The target is the zinc finger CGNR domain-containing protein from Peribacillus glennii.

Target sequence: MDMSKDRSDITRLTVLGESLCLDFANTVGWHASSEPQEWISDYGQLAKWSVHAGVITEEKKNELLIQSIQFADEANQVYTEAIELREAIYRIFKDEIYKGEINREDLAVLNRWIKRSFSYLEIIKPSASYRLSFNGTKELDQMIWPIVQSAMDLLTSEDKKRVKQCEGGTCGWLFLDTSRNKSRRWCSMEDCGNRAKAKRHYNRKKHENLTKH

Starting minibinder: QFELLKLLLEADDDDDDEDEDEAVSKLIEALYAFLQEVKSKGSPTKSDYEEYKKALEALLNKFGSSGGSSSTQRNAYKLAKFIYQYFQKKIQQQ

Folding the sequences together gives this model.
Amino acid sequence: MDMSKDRSDITRLTVLGESLCLDFANTVGWHASSEPQEWISDYGQLAKWSVHAGVITEEKKNELLIQSIQFADEANQVYTEAIELREAIYRIFKDEIYKGEINREDLAVLNRWIKRSFSYLEIIKPSASYRLSFNGTKELDQMIWPIVQSAMDLLTSEDKKRVKQCEGGTCGWLFLDTSRNKSRRWCSMEDCGNRAKAKRHYNRKKHENLTKH
Amino acid sequence: QFELLKLLLEADDDDDDEDEDEAVSKLIEALYAFLQEVKSKGSPTKSDYEEYKKALEALLNKFGSSGGSSSTQRNAYKLAKFIYQYFQKKIQQQ
């Protein structure tokens, strides 16, 4: 994770693509640090991230941006509530990892969103098969509904036991460990994994030098 | 901000239909960002709003009365028209 990246360009934010709700939680750089880096600075960035994460189309983003100008207070409220949900999701899965008991207030945030989002759920038949789909053509918060479904599905499945937090210093990103041995330790080997291995090697050499006296 | 709007107005002369729709989508994003920046400045002057409005008049004149033939072009026209009316209201409130 590069602290020098231009956060106004949301396409520079890595999306792990393993679980949508965890990708949403990971919209904060260095989430476990004392100075976390916010990538989603307003409603517009939320909409752009939603395209980047594959949740909405470019055309839907354009429609939502226009609506957000016309209904600015409502859009700001959606943004504020989305950030609240993101942090609740982050804490929920941290608690699953470390405490085994989820904070009641965080679960209440998620449950409120479940009730709000699932009122828009419909069965559709886009081709040969029936599918569940959200139908909210004008709702400012429609990009949040698949994220809520992802969080609900992950938390109520056995896969919640595979959710881990990156061991790369203060990264703090959450990821889904689908490795055979549940042995994955970092959100990315190419970033946090290699950084942690290089630091361990350096510290081992330093310790060996000190003990030769 | 104003220089970015000028650059976008100059770029709208692209004659490739697929590139034109992508360019218009980027225009919507730029107009959104421009309006957010204007709102965040605190106290733009009446002269500032007149300058912003004049730049948008040039853009609106290029789209014509229907706002274009594609969904993306119509969305860009709607957003530009809304921002123009916002500036006009701000000028009248001075």

Every structure and binding outcome here comes from prediction, and nothing has been measured.

What happens when the starting binder takes p.Lys39Glu and p.Asn75His together? The mutant is predicted to bind far worse. In the starting design, our first template, Lys39 only grazes the target's Ala72, while Asn75 rests against the target's Ile66. The mutant cannot be placed reliably on the target. A histidine ring may crowd Ile66, but the charge reversal at position 39 could also be responsible.

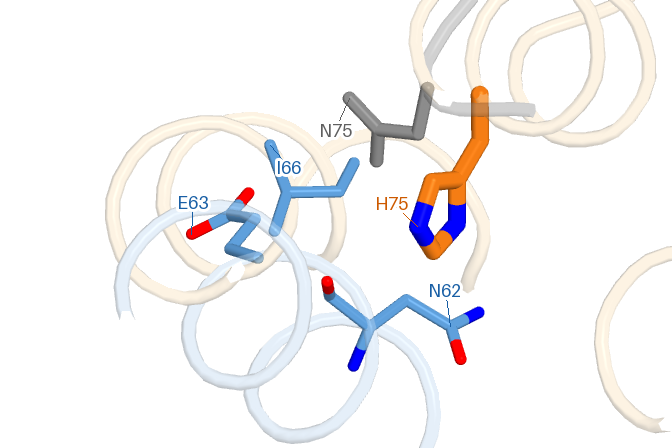
The p.Asn75His substitution laid onto the template's pose near Asn62, Glu63 and Ile66, with the old side chain gray, the new one orange and target residues blue. Only one of the repeated predictions is pictured each time, with dashes for its possible hydrogen bonds; only those that persist from model to model count as bonds in the text.

How does the binder fare with p.Glu29Val and p.Leu79Phe? It scores far below the template. Glu29, on the binder's second helix, forms salt bridges with the target's Lys48 and Lys61, which valine cannot do. Leu79, on the fourth helix, sits against the target's Ile66 and Ile69, where phenylalanine would need more room. With no dependable model of the complex, either substitution could be to blame.

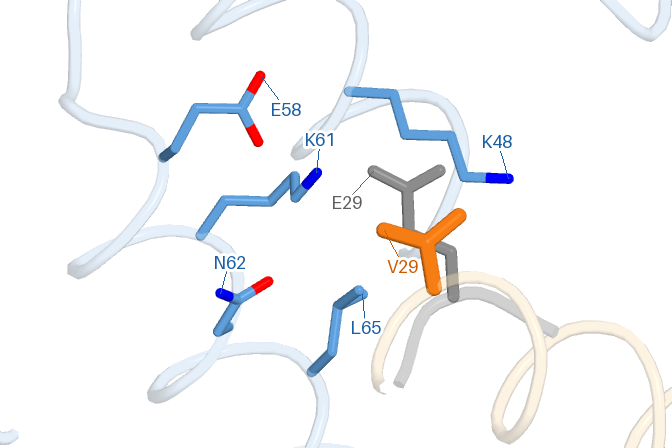
The p.Glu29Val substitution with the target's Lys48, Glu58, Lys61, Asn62 and Leu65.

What does p.Leu79Tyr do on its own? This mutant is a poorer predicted binder, and its position on the target is uncertain. Leucine offers a compact, branched, nonpolar surface to the target's Ile66 and Ile69. Tyrosine is longer and flatter, with a polar tip, and probably fits those isoleucines less well.

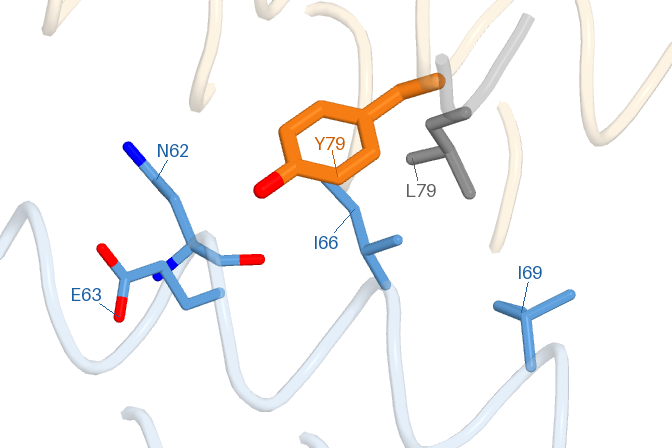
The p.Leu79Tyr substitution laid onto the template's pose, beside the target's Asn62, Glu63, Ile66 and Ile69.

What about p.Tyr32Thr, on the second helix? Predicted binding is far worse. The binder's Tyr32 lies against the target's Gly44, Leu65 and Ile69 and hydrogen-bonds to the backbone of Gly44. Threonine also has a hydroxyl, but is likely too short to reach that backbone or cover the same surface. No trustworthy pose emerges for the mutant.

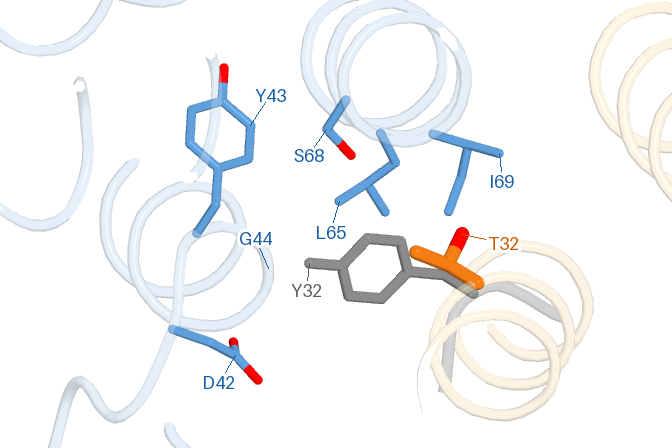
The p.Tyr32Thr substitution with target residues including Gly44, Leu65, Ser68 and Ile69.

How does p.Leu79Phe behave by itself? It scores below the template, again without a settled pose. Phenylalanine lacks tyrosine's hydroxyl, so the trouble beside the target's Ile66 and Ile69 seems to be the ring's size or shape. The drop is smaller than when p.Glu29Val came along, suggesting that losing the acid at position 29 carries its own cost.

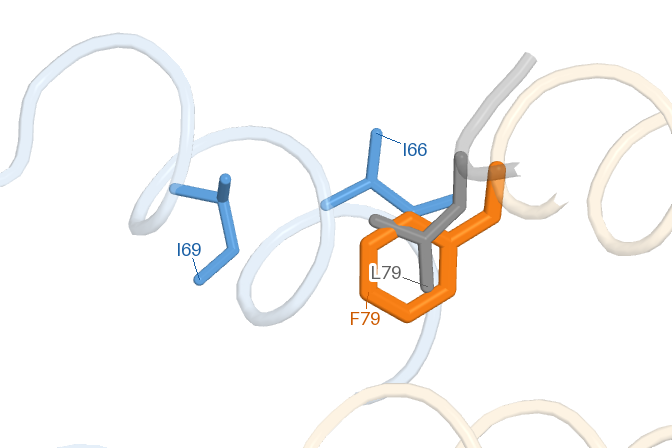
The p.Leu79Phe substitution next to the target's Ile66 and Ile69.

And if p.Leu79Tyr is paired with p.Phe82Glu? The pair is predicted to bind worse. The binder's Phe82, one turn beyond Leu79, leans on the target's Ile69 and Gln70, so glutamate would bring a charge to a largely nonpolar contact. Still, Tyr79 alone gives a similar decline and the mutant's placement is unreliable, so we learn little about position 82 itself.

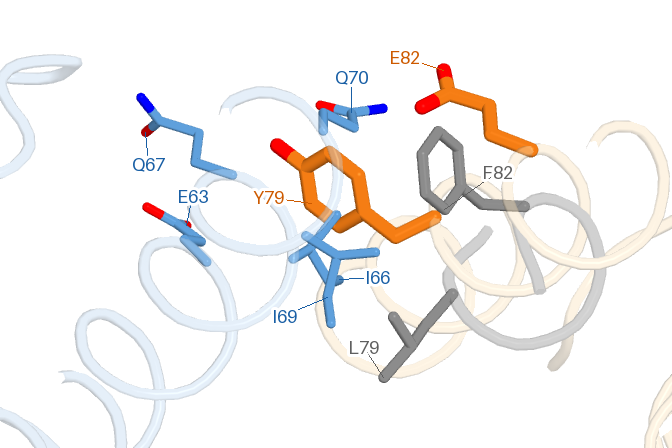
The p.Leu79Tyr and p.Phe82Glu substitutions laid onto the template's pose, near target residues including Ile66, Ile69 and Gln70.

What comes of p.Leu35Tyr? The mutant is a better predicted binder and becomes the template. On the binder's second helix, the old leucine and the new tyrosine both touch the target's Ile69, while the binder's Leu79 loses its contact with that residue. The ring may cover Ile69 more fully, though the contacts alone do not explain the gain.

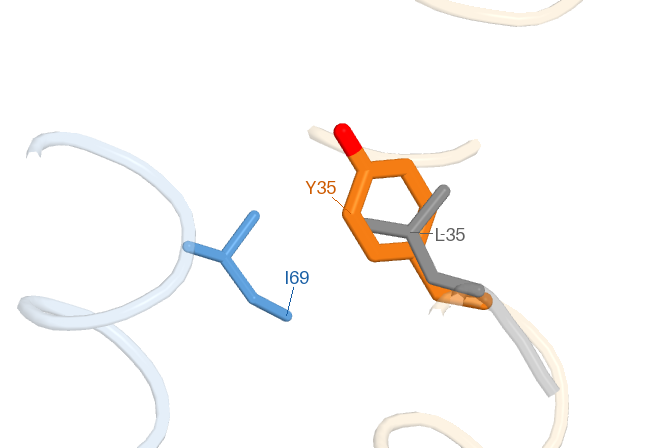
The p.Leu35Tyr substitution beside the target's Ile69.

Where does p.Tyr32Leu leave this template? The mutant scores far below it and has no convincing pose. Leucine is nonpolar enough for the target's Leu65 and Ile69, but it has neither a flat ring to lay over Gly44 nor a hydroxyl for the backbone there. Taken with the threonine result, this suggests the site needs tyrosine's reach, shape or combination of features.

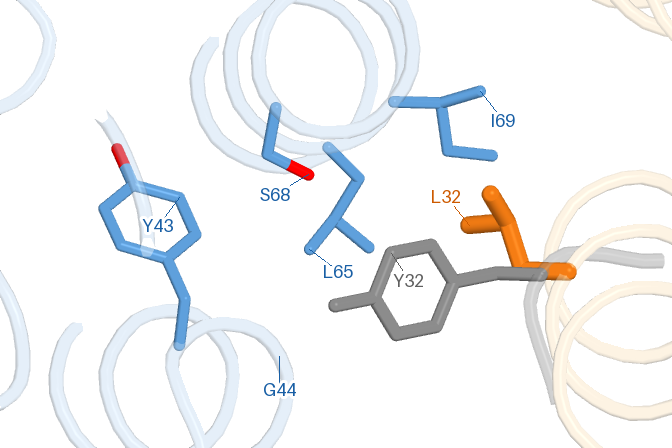
The p.Tyr32Leu substitution with the target's Tyr43, Gly44, Leu65, Ser68 and Ile69.

What is the effect of combining p.Tyr32Glu with p.Leu79Gln? The result is a far poorer predicted binder. Glutamate removes the ring that covers the target's Gly44, Leu65 and Ile69, and glutamine puts an amide where leucine meets the target's Ile66. Both plausibly weaken nonpolar packing, but they come together and the complex is not modelled reliably, so their shares are unknown.

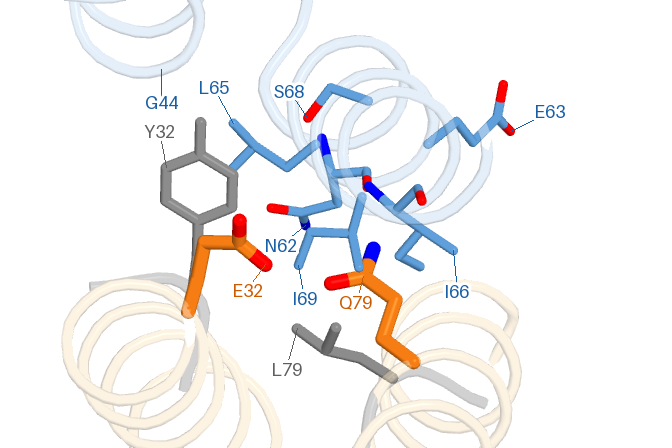
The p.Tyr32Glu and p.Leu79Gln substitutions laid onto the template's pose, near target residues including Gly44, Leu65, Ile66 and Ile69.

How does p.Ser25Asn play out, earlier in the second helix? It is predicted to bind better, and the template now carries Asn25 alongside Tyr35. Serine hydrogen-bonds to the target's Glu58 and Asn62, whereas asparagine keeps only the bond to Asn62. Elsewhere, the binder's Asn75 settles against Asn62 and Leu79 regains Ile69, while Glu29 stops packing against the target's Lys61 but retains their salt bridge. The benefit may come from a small reseating of both helices.

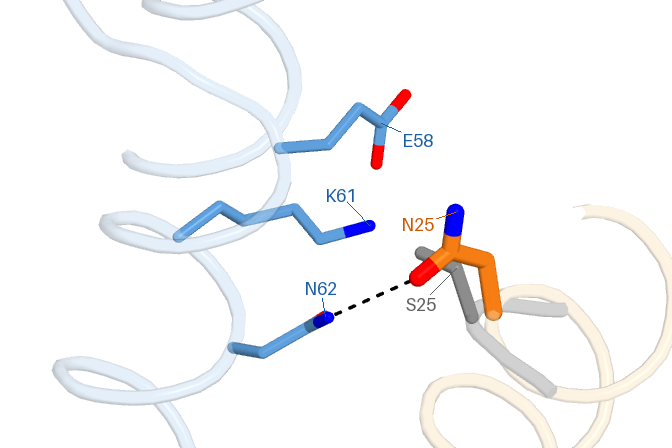
The p.Ser25Asn substitution with the target's Glu58, Lys61 and Asn62.

What does p.Ser71Lys bring to the fourth helix? The mutant scores about level with the template, so Ser71 stays. In this template the serine only brushes the target's Glu59, while lysine lies along it and forms a salt bridge with the target's Glu63. Such a pair may earn little if it is exposed to water, which competes for both charges.

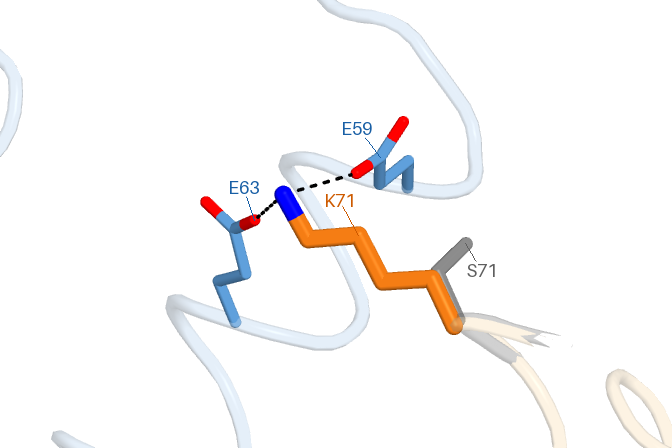
The p.Ser71Lys substitution beside the target's Glu59 and Glu63.

What follows from p.Ala33Asp together with p.Gln36Ala? This mutant scores above the template, and both substitutions are carried forward. Ala33 has no lasting contact, but Asp33 rests against the target's Arg7 and forms salt bridges with Arg7 and Lys48. Position 36 trades a glancing contact with the target's Ile69 for equally faint ones with Arg7 and Asp42.

On the binder's fourth helix, Asn75 gains a hydrogen bond to the target's Glu59, and Lys78 and Phe82 reach Ile66. An acid between basic residues is an appealing explanation, but neither substitution is tried alone, and the smaller Ala36 may help the binder settle.

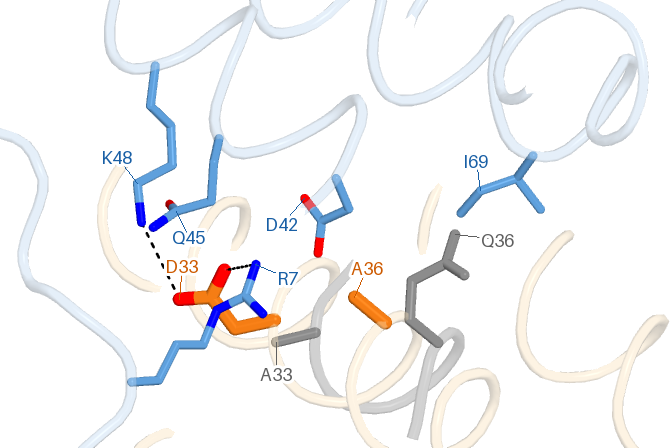
The p.Ala33Asp and p.Gln36Ala substitutions with the target's Arg7, Asp42, Gln45, Lys48 and Ile69.

How do p.Glu29Asp and p.Ile83Lys fare as a pair? They are predicted to bind far worse, with no reliable pose. Aspartate shortens the acid that touches the target's Lys48 and pairs with Lys61, but keeps its charge. Lysine replaces a nonpolar side chain that sits against the target's Ile69. That looks like the harsher change, although this mutant cannot separate the two.

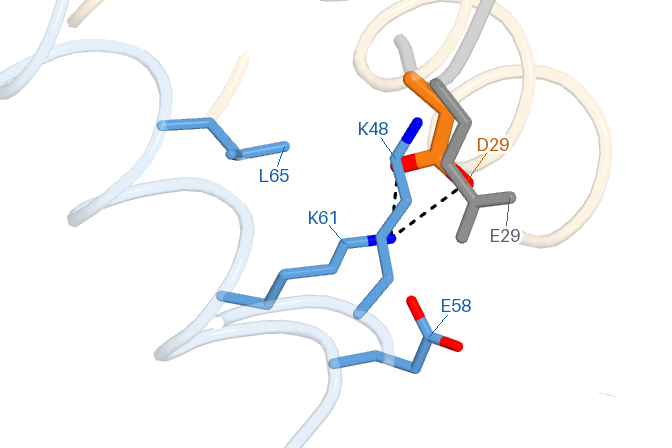
The p.Glu29Asp substitution with the target's Lys48, Glu58, Lys61 and Leu65.

What happens with p.Ala30Asp? Predicted binding is essentially unchanged, and the template stays as it is. Although position 30 neighbours the binder's Glu29, neither alanine nor aspartate keeps up any contact with the target, so the added charge has no direct partner.

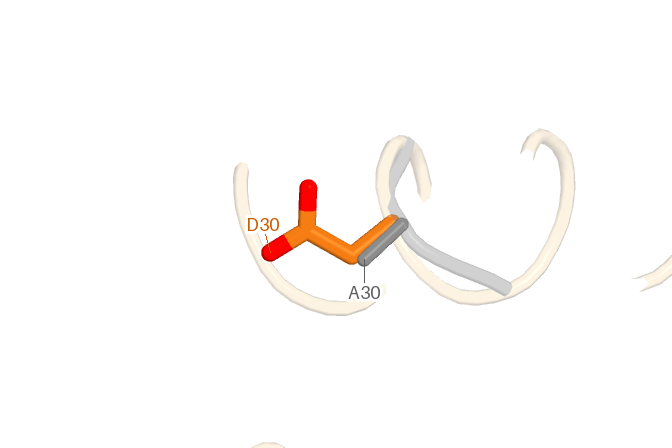
The p.Ala30Asp substitution, with no target residue close enough to be drawn.

And when p.Ala30Asp comes with p.Glu29Asp? The mutant is a better predicted binder and takes over as the template. Asp30 still makes no lasting contact. Asp29 keeps the salt bridge to the target's Lys61 and the packing against Lys48, remains near the like-charged Glu58, and adds a hydrogen bond to Lys48 involving the backbone.

Since Asp30 alone makes no difference, the shorter acid at position 29 probably drives the gain, though the two could act together. This also points to p.Ile83Lys as the likely cause of the earlier drop.

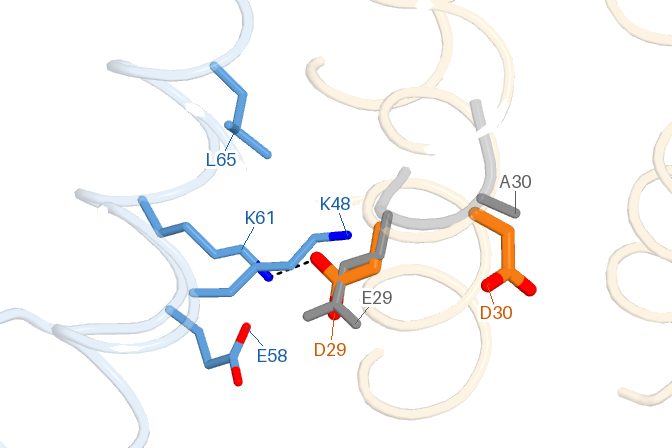
The p.Glu29Asp and p.Ala30Asp substitutions near the target's Lys48, Glu58, Lys61 and Leu65.

What does p.Leu79Tyr do in this template? It scores far below, so Leu79 stays. This time the complex can be modelled: tyrosine keeps the contact with the target's Ile66 but loses Ile69. The binder's Tyr32 loses the hydrogen bond it now makes to the target's Ser68, and Asn75 lets go of Glu59 and Asn62. The ring appears to unseat both helices, which would fit the poor showing of aromatic residues here throughout.

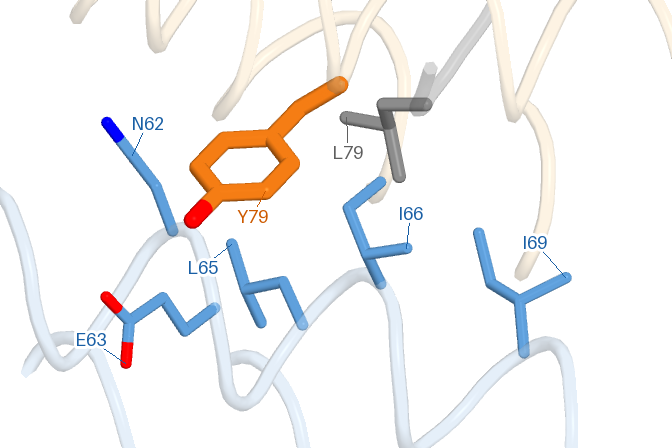
The p.Leu79Tyr substitution with the target's Asn62, Glu63, Leu65, Ile66 and Ile69.

The best design overall carries p.Ser25Asn, p.Glu29Asp, p.Ala30Asp, p.Ala33Asp, p.Leu35Tyr and p.Gln36Ala. It is predicted to bind far better than the starting design, and its interface is modelled with confidence.

Final sequence: QFELLKLLLEADDDDDDEDEDEAVNKLIDDLYDFYAEVKSKGSPTKSDYEEYKKALEALLNKFGSSGGSSSTQRNAYKLAKFIYQYFQKKIQQQ

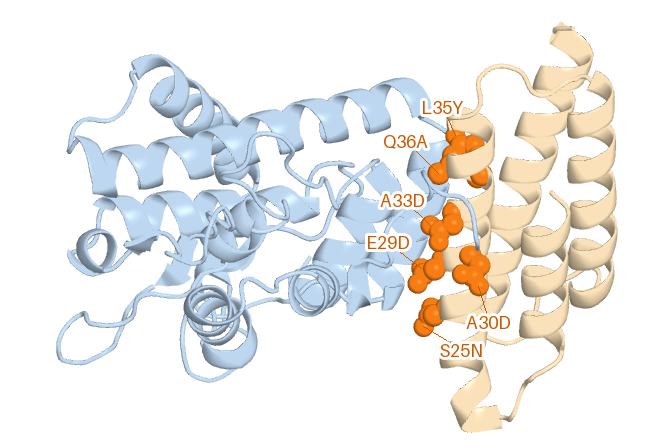
The whole final complex, with the target pale blue, the binder pale orange and the side chains that differ from the start as orange spheres.

So what does this target want from a binder? The predictions favor close nonpolar cover for its Leu65, Ile66 and Ile69. On the binder's second helix, that means Tyr32, which also lies over Gly44 and hydrogen-bonds to Ser68, and Tyr35 against Ile69. On the fourth, it means a compact leucine at position 79, supported by Phe82 and Ile83, whose individual roles are less certain.

Around that patch, the models favor short acids at binder positions 29 and 33, facing the target's Arg7, Lys48 and Lys61, in a design that also has Asp30 and Ala36. Asparagines at binder positions 25 and 75 suit the target's Asn62 and Glu59.

The predictions argue against smaller replacements for the binder's Tyr32 and aromatic rings at position 79, and more tentatively against removing the acid at 29 or placing a charge at 83. Extra charge at binder position 30 or 71 brings no predicted gain by itself, even when it makes a new salt bridge.